Interviewer: The target is a DUF4430 domain-containing protein from a Deltaproteobacteria bacterium.

Target sequence: MRPLSGVIVKTSTPGKFEKQMIEVTVTIDFGPTGRRPFEALVTVPDKSTVLDVLWNRLPVTTSPRYGMEHFVEEIDGVKNDFASDRGWRFEVNGRSSNVPAERYLVRNGDWIKWLYLVGSCS

Starting minibinder: QVDPDVKLSEEERAEYKFGAKLYYQYLPGYSDEYYEKYKNLSKATDAELVQINLEQKKYIKENAQ

Predicted complex (target, then binder):
């Protein structure tokens, strides 16, 4: 019987302490498109950005806008439509951010939500 | 320095309006002062939209981490 209380979980001291994996939750709300929301638990390296997490899970198109190099234009076939006041934004832990997705460093346990904005009705 | 007679294409105008709404309506941390200044973007002139866009680009380049 070697289950293993006798098994040392070995290499608990790897040579790359800063390269740990973290887990984050990603939710994509496609708004009025009729698409079901997407949700996943995503494992990424420490120091990954909000954009990195998105990029690893769904097809994404970006372009330079608003002082960002990689403003999100399209997620999984759903494009921004500025004439109809629809476009992508994200929240982390229920709060909007003034740090772009390309620079927002996620932390373990963060909840990232992308929302396809609908109109200017409040 | 924004030319008061600047003209935006329809596409540019829509883009600039969306960007302004994204930052002042949905980004906690923009001051109430900014919101009050630009809350009625449907009536903004093209020059005002260009000014807002320049201010937001500068903010993003200098301050976003």
């Amino acid at each position: 019987m070697r289950p293993l209380s006798g098994v040392i979980v070995k290499t608990s001291t790897p040579g790359k302490f800063e390269k740990q994996m973290i887990e984050v939750t990603v939710t994509i709300d496609f708004g009025p498109t009729g698409r079901r929301p997407f949700e996943a638990l995503v494992t990424v390296p420490d120091k990954s950005t909000v954009l990195d997490v998105l990029w690893n899970r769904l097809p994404v198109t970006t372009s330079p806008r608003y002082g960002m190099e990689h403003f999100v234009e399209e997620i999984d076939g759903v494009k921004n439509d500025f004439a109809s006041d629809r476009g992508w934004r994200f929240e982390v832990n229920g709060r909007s951010s003034n740090v772009p997705a390309e620079r927002y460093l996620v932390r373990n346990g963060d909840w990232i939500k992308w929302l396809y904005l609908v109109g200017s009705c409040s | 320095q924004v030319d008061p007679d600047v003209k935006l294409s329809e596409e540019e105008r829509a883009e600039y309006k969306f960007g302004a709404k994204l930052y002042y309506q949905y980004l906690p941390g923009y001051s109430d002062e900014y919101y009050e200044k630009y809350k009625n973007l449907s009536k903004a002139t093209d020059a005002e939209l260009v000014q807002i866009n320049l201010e937001q680009k500068k903010y993003i380049k200098e301050n976003a981490q």

Designer: All structures and outcomes here are expectations from structure prediction, and real binding may differ.

Interviewer: Take A14G in the binder's first helix, where alanine rests against target F82. What is the predicted verdict: tighter, looser or the same?

Designer: Looser. Glycine only grazes F82. The missing methyl probably helps seat the helix, and glycine also tends to destabilize helices.

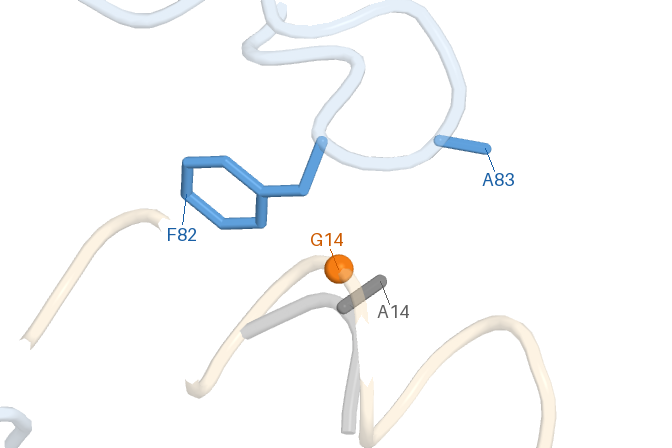
A14G beside target F82 and A83, with the old side chain gray, the new one orange and target residues blue. Here and below, any dashes link polar atoms that lie close in one sampled model; the text follows the consensus of the predictions, so the two can differ.

Interviewer: Binder I60, in the third helix, packs against target G67 and P100 and makes a backbone hydrogen bond to R103. Before I order I60E, is it expected to hurt?

Designer: Yes, badly. The candidate has no reliable placement on the target. A charge is probably costly where a hydrophobic side chain nestles against glycine and proline.

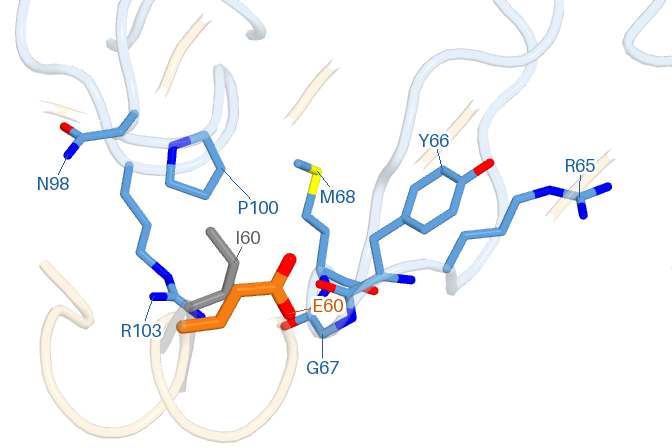
I60E, laid onto the parent's pose, near target G67, P100 and R103.

Interviewer: Consider E15Q/K21I/L22A, all in the first helix. E15 forms a salt bridge with target R65, packs against R65, Y66 and F82, and makes a backbone hydrogen bond to Y66. K21 pairs with target D85, while L22 brushes F71 and R89. Does the modelled candidate hold on as well?

Designer: No, less well, and its pose is uncertain. Both salt bridges become impossible and leucine shrinks, but the blame cannot be divided.

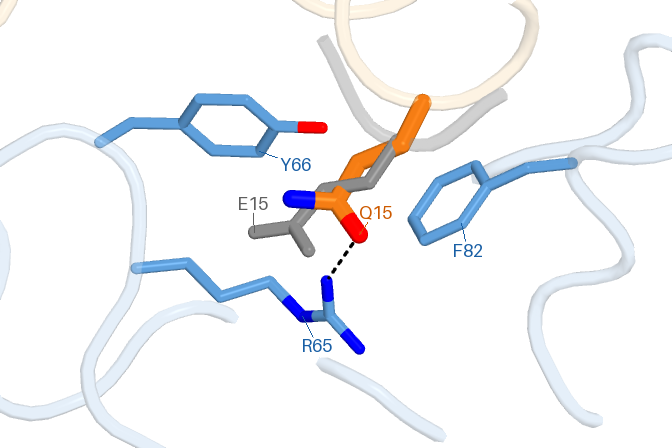
E15Q near target R65, Y66 and F82.

Interviewer: What happens to predicted binding with A14F, replacing the alanine against target F82?

Designer: It falls sharply, with no convincing pose. The ring is probably too bulky. Together with the glycine result, this suggests a snug space suited to a methyl.

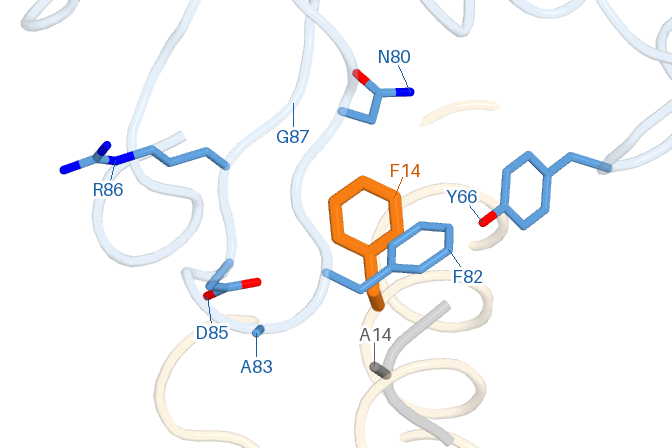
A14F near target F82, A83 and D85.

Interviewer: Binder K61, in the third helix, only skims target G67 and R103. If I order K61L, should I expect better or worse binding than the parent sequence?

Designer: About the same. Leucine still skims G67, and nearby contacts reshuffle. The position seems too peripheral to matter much, and lysine stays.

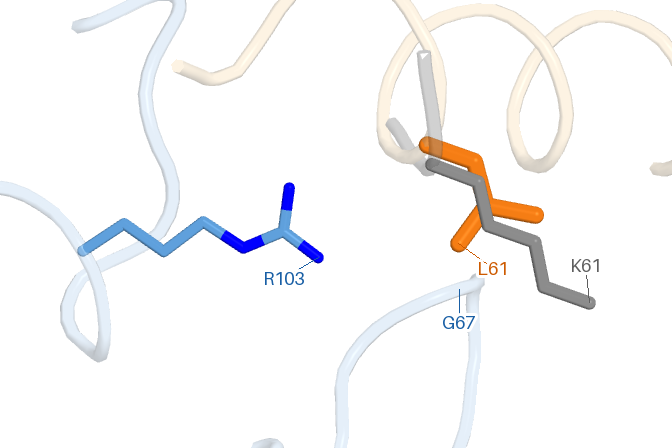
K61L near target G67 and R103.

Interviewer: How does G19I/L22Q/A64L alter predicted recognition? In the first helix, G19 grazes target Y66, and L22 grazes F71 and R89. A64, in the tail, touches P100 and makes a backbone hydrogen bond to R103.

Designer: It worsens, leaving the placement unclear. Isoleucine might crowd Y66, or glutamine might suit the aromatic surface poorly, but neither is tested alone.

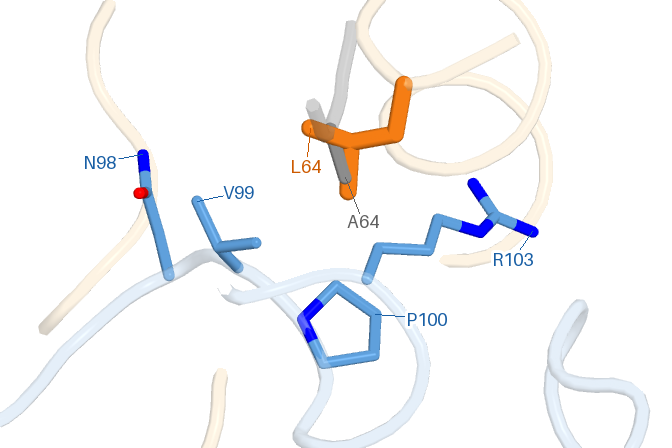
A64L near target P100 and R103.

Interviewer: E15A replaces the glutamate that pairs with target R65 and touches Y66 and F82. Is the prediction tighter, looser or the same?

Designer: Much the same, so the parent sequence stands. Alanine keeps the backbone hydrogen bond to Y66 and the packing against F82. The salt bridge looks dispensable, perhaps because water competes for it.

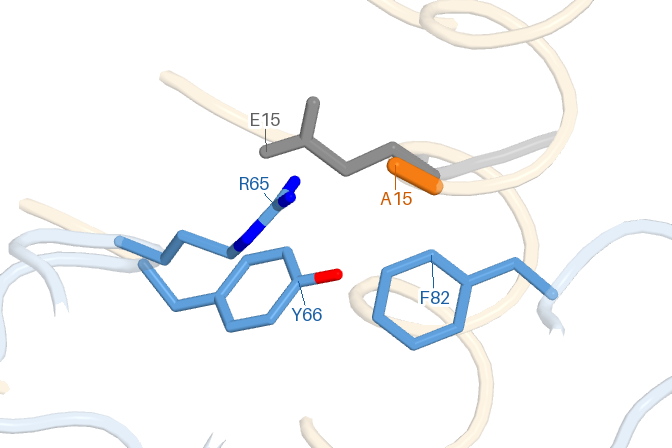
E15A near target R65, Y66 and F82.

Interviewer: E15R/N53Q/I60L replaces that glutamate, a third-helix asparagine grazing target Y66, and the isoleucine against G67 and P100. Is it predicted to hurt?

Designer: Yes, binding suffers and no dependable pose emerges. Arginine could repel target R65, and leucine branches differently from isoleucine. Either might contribute.

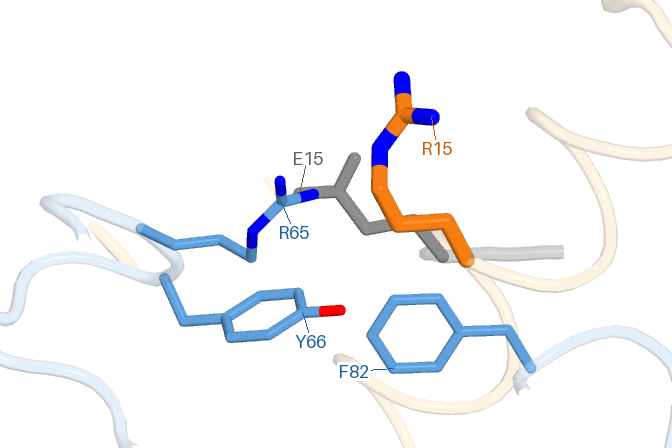
E15R near target R65, Y66 and F82.

Interviewer: Binder Q56, in the third helix, makes only glancing contact with target Y66. Is Q56F expected to hold on as well?

Designer: Yes, and far better, so it becomes the parent sequence. Phenylalanine packs against target Y66 and M68, likely covering their hydrophobic surfaces. Binder L22 also reaches Y66, and binder Y26 reaches V99 and P100.

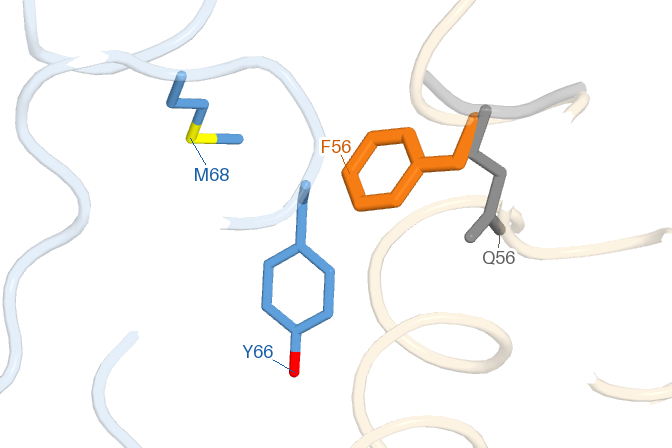
Q56F beside target Y66 and M68.

Interviewer: K21 pairs with target D85 and touches C121. Y26, in the same helix, lies against M68, N98, V99 and P100, while N53 grazes Y66. What happens to predicted binding with K21Y/Y26M/N53Q?

Designer: It rises, and all three changes carry forward. Y21 packs against target R89 and V118 and hydrogen-bonds to R89 and the G119 backbone. M26 keeps contact with N98, and Q53 settles against Y66. Tyrosine's combination of ring and hydroxyl plausibly suits this mixed surface, but the gain belongs to the set.

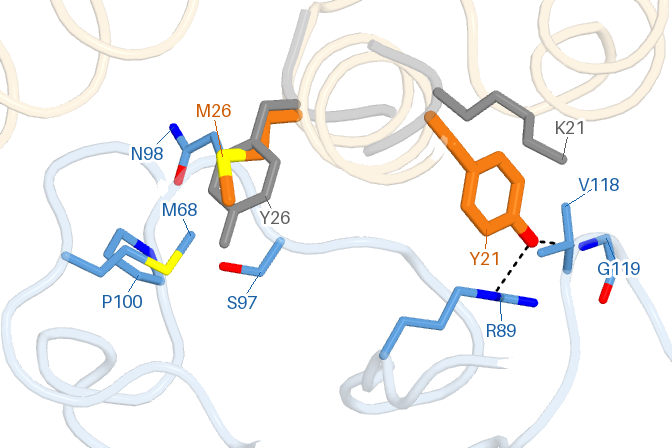
Y26M and K21Y near target R89, N98, V118 and G119.

Interviewer: F18, in the first helix, sits against target F71, F82, G87 and V118. Q53 touches Y66, and A64 now just brushes R103. Should I expect F18S/Q53M/A64Q to bind better or worse?

Designer: Far worse, without a trustworthy pose. I suspect serine leaves that hydrophobic patch unfilled, although the accompanying changes prevent certainty.

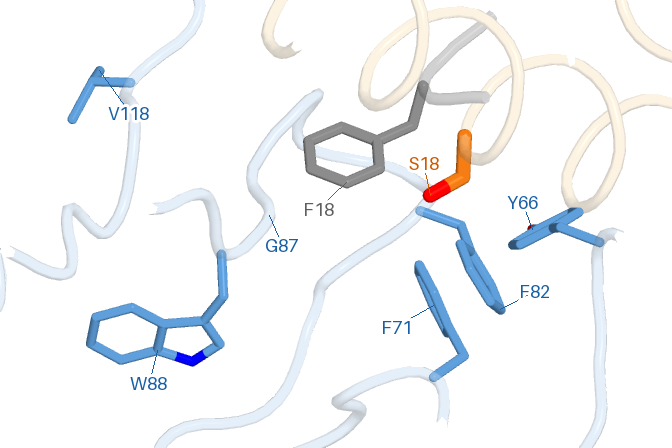
F18S near target F71, F82, G87 and V118.

Interviewer: Y30 sits in a binder loop with no persistent target contact. How does Y30D alter predicted recognition?

Designer: It improves, giving a new parent sequence. Aspartate makes no lasting contact either, so the contacts do not explain the gain.

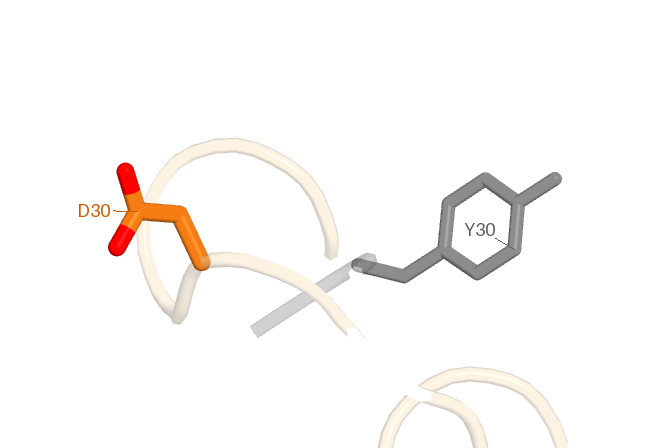
Y30D, with the earlier binder laid onto the new pose and no target residue close enough to draw.

Interviewer: Binder Y21 packs against target R89 and V118 and hydrogen-bonds to R89 and G119. What is the computed verdict on Y21E?

Designer: Looser. Glutamate merely brushes G119 and forms no salt bridge with R89. Binder A14, M26 and Y35 also lose packing. Tyrosine's reach and flat ring seem more useful here than a complementary charge.

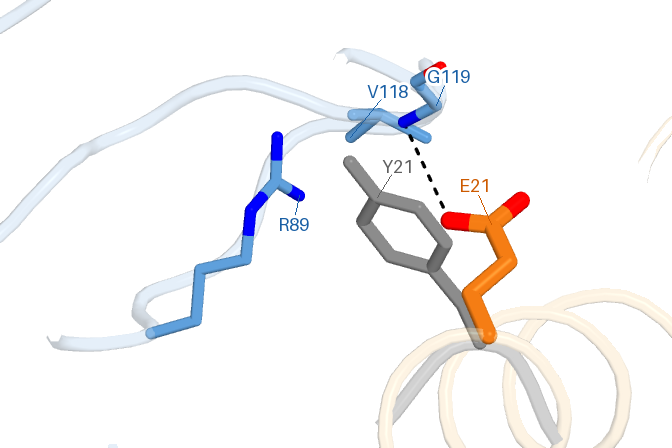
Y21E near target R89, V118 and G119.

Interviewer: Y21G/M26Y/A64P replaces that tyrosine, the methionine now against target N98 and P100, and the alanine whose backbone bonds to R103. Is it expected to hurt?

Designer: Yes, severely. G21 loses contact with the target, and P64 only skims R103, although Y26 adds contact with V99. Losing the ring at 21 is a plausible cause, consistent with Y21E, but proline may contribute.

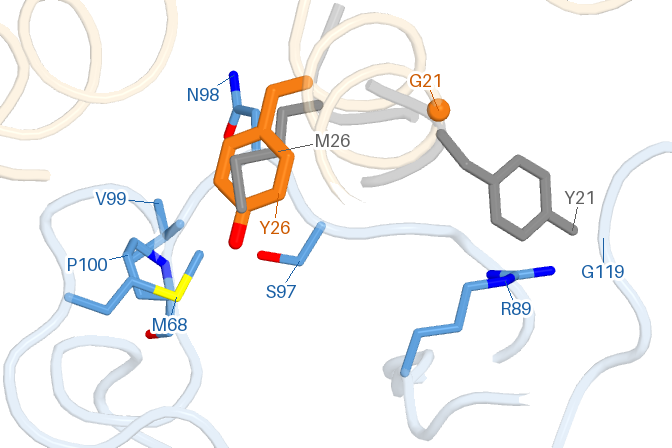
M26Y and Y21G near target R89, N98, V99 and P100.

Interviewer: Binder Y35, in the second helix, lies against target V118 and G119. Does Y35L hold on as well in the prediction?

Designer: Just as well, though it is not carried forward. Leucine keeps G119 and loses V118, suggesting this edge does not require a ring.

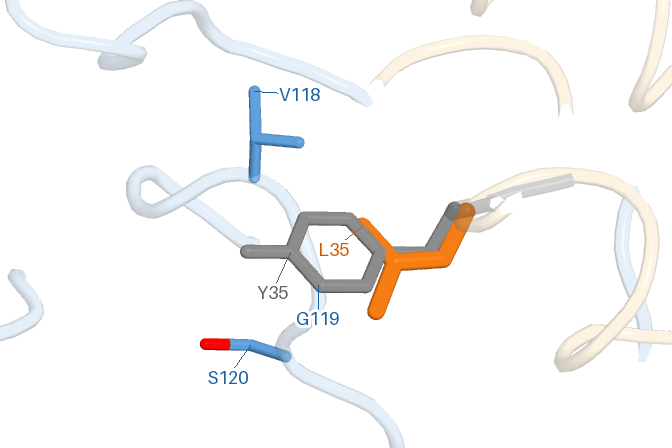
Y35L near target V118, G119 and S120.

Interviewer: Binder Q53 rests on target Y66. What happens to expected binding with Q53L?

Designer: It stays put, as does the parent sequence. Leucine also rests on Y66, so this contact probably needs no amide.

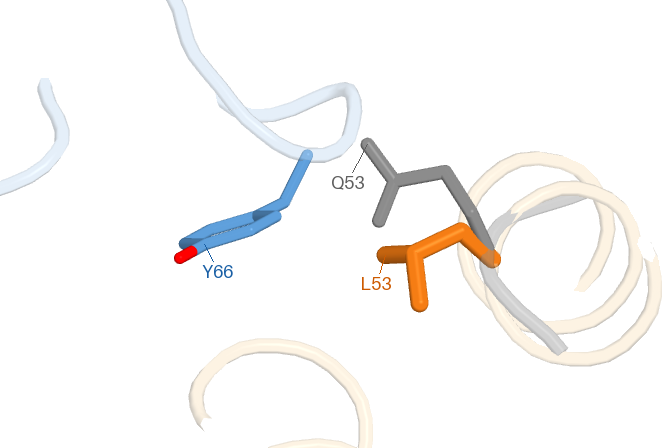
Q53L beside target Y66.

Interviewer: Consider Y35S/F56Y/N63A. Y35 contacts target V118 and G119, F56 contacts Y66 and M68, and N63, in the third helix, brushes V99 and R103. Is the prediction better or worse?

Designer: Worse. S35 only grazes target S122, Y56 keeps Y66 but loses M68, and A63 remains marginal. Binder F18 also loses target F71. Reduced packing across several sites may add up.

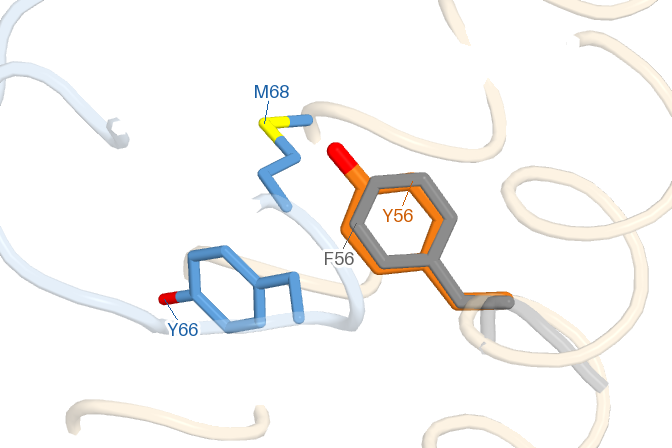
F56Y beside target Y66 and M68.

Interviewer: How does F56Q, replacing the ring against target Y66 and M68, alter predicted recognition?

Designer: It is essentially unchanged, and phenylalanine stays. Glutamine packs against Y66 but loses M68. Since Q56F brought a large predicted gain earlier, the changes adopted since may make that ring less necessary.

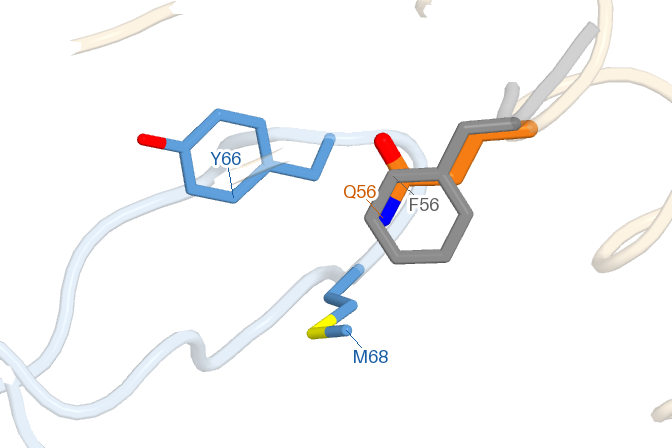
F56Q beside target Y66 and M68.

Interviewer: Which design comes out best overall?

Designer: The one carrying K21Y/Y26M/Y30D/N53Q/Q56F, which has a confidently modelled interface and is predicted to bind far better than the start.

Final sequence: QVDPDVKLSEEERAEYKFGAYLYYQMLPGDSDEYYEKYKNLSKATDAELVQIQLEFKKYIKENAQ

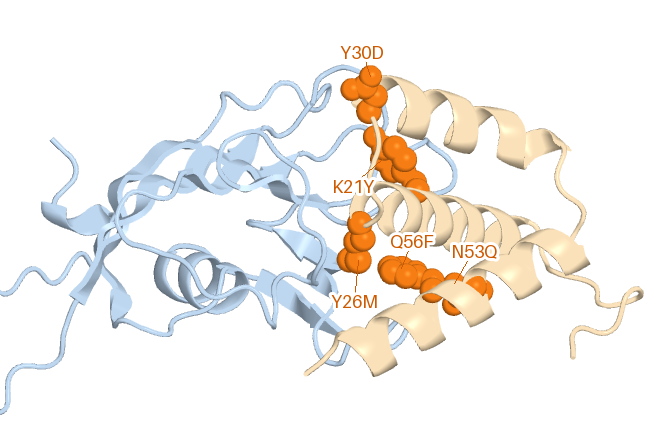
The final complex, with the target pale blue, the binder pale orange and side chains differing from the start as orange spheres.

Interviewer: What does this target want from a binder?

Designer: The predictions favor close packing from the first and third helices. In the first, they favor alanine at 14 against target F82, and tyrosine at 21 to pack and hydrogen-bond around R89, V118 and G119. F18 covers target F71 and F82 and looks important, though it is never changed alone.

In the third helix, they favor isoleucine at 60 against target G67, M68 and P100. Phenylalanine at 56, against Y66 and M68, helps greatly in the starting design but is replaceable by glutamine in the final one. Aspartate is preferred to tyrosine at binder position 30, for unclear reasons.

The modelled binder tolerates alanine at 15 and leucine at 35, 53 or 61, each tried separately. The predictions argue against glycine or a bulky ring at 14, and against glutamate at 21 or 60, even with a target arginine nearby.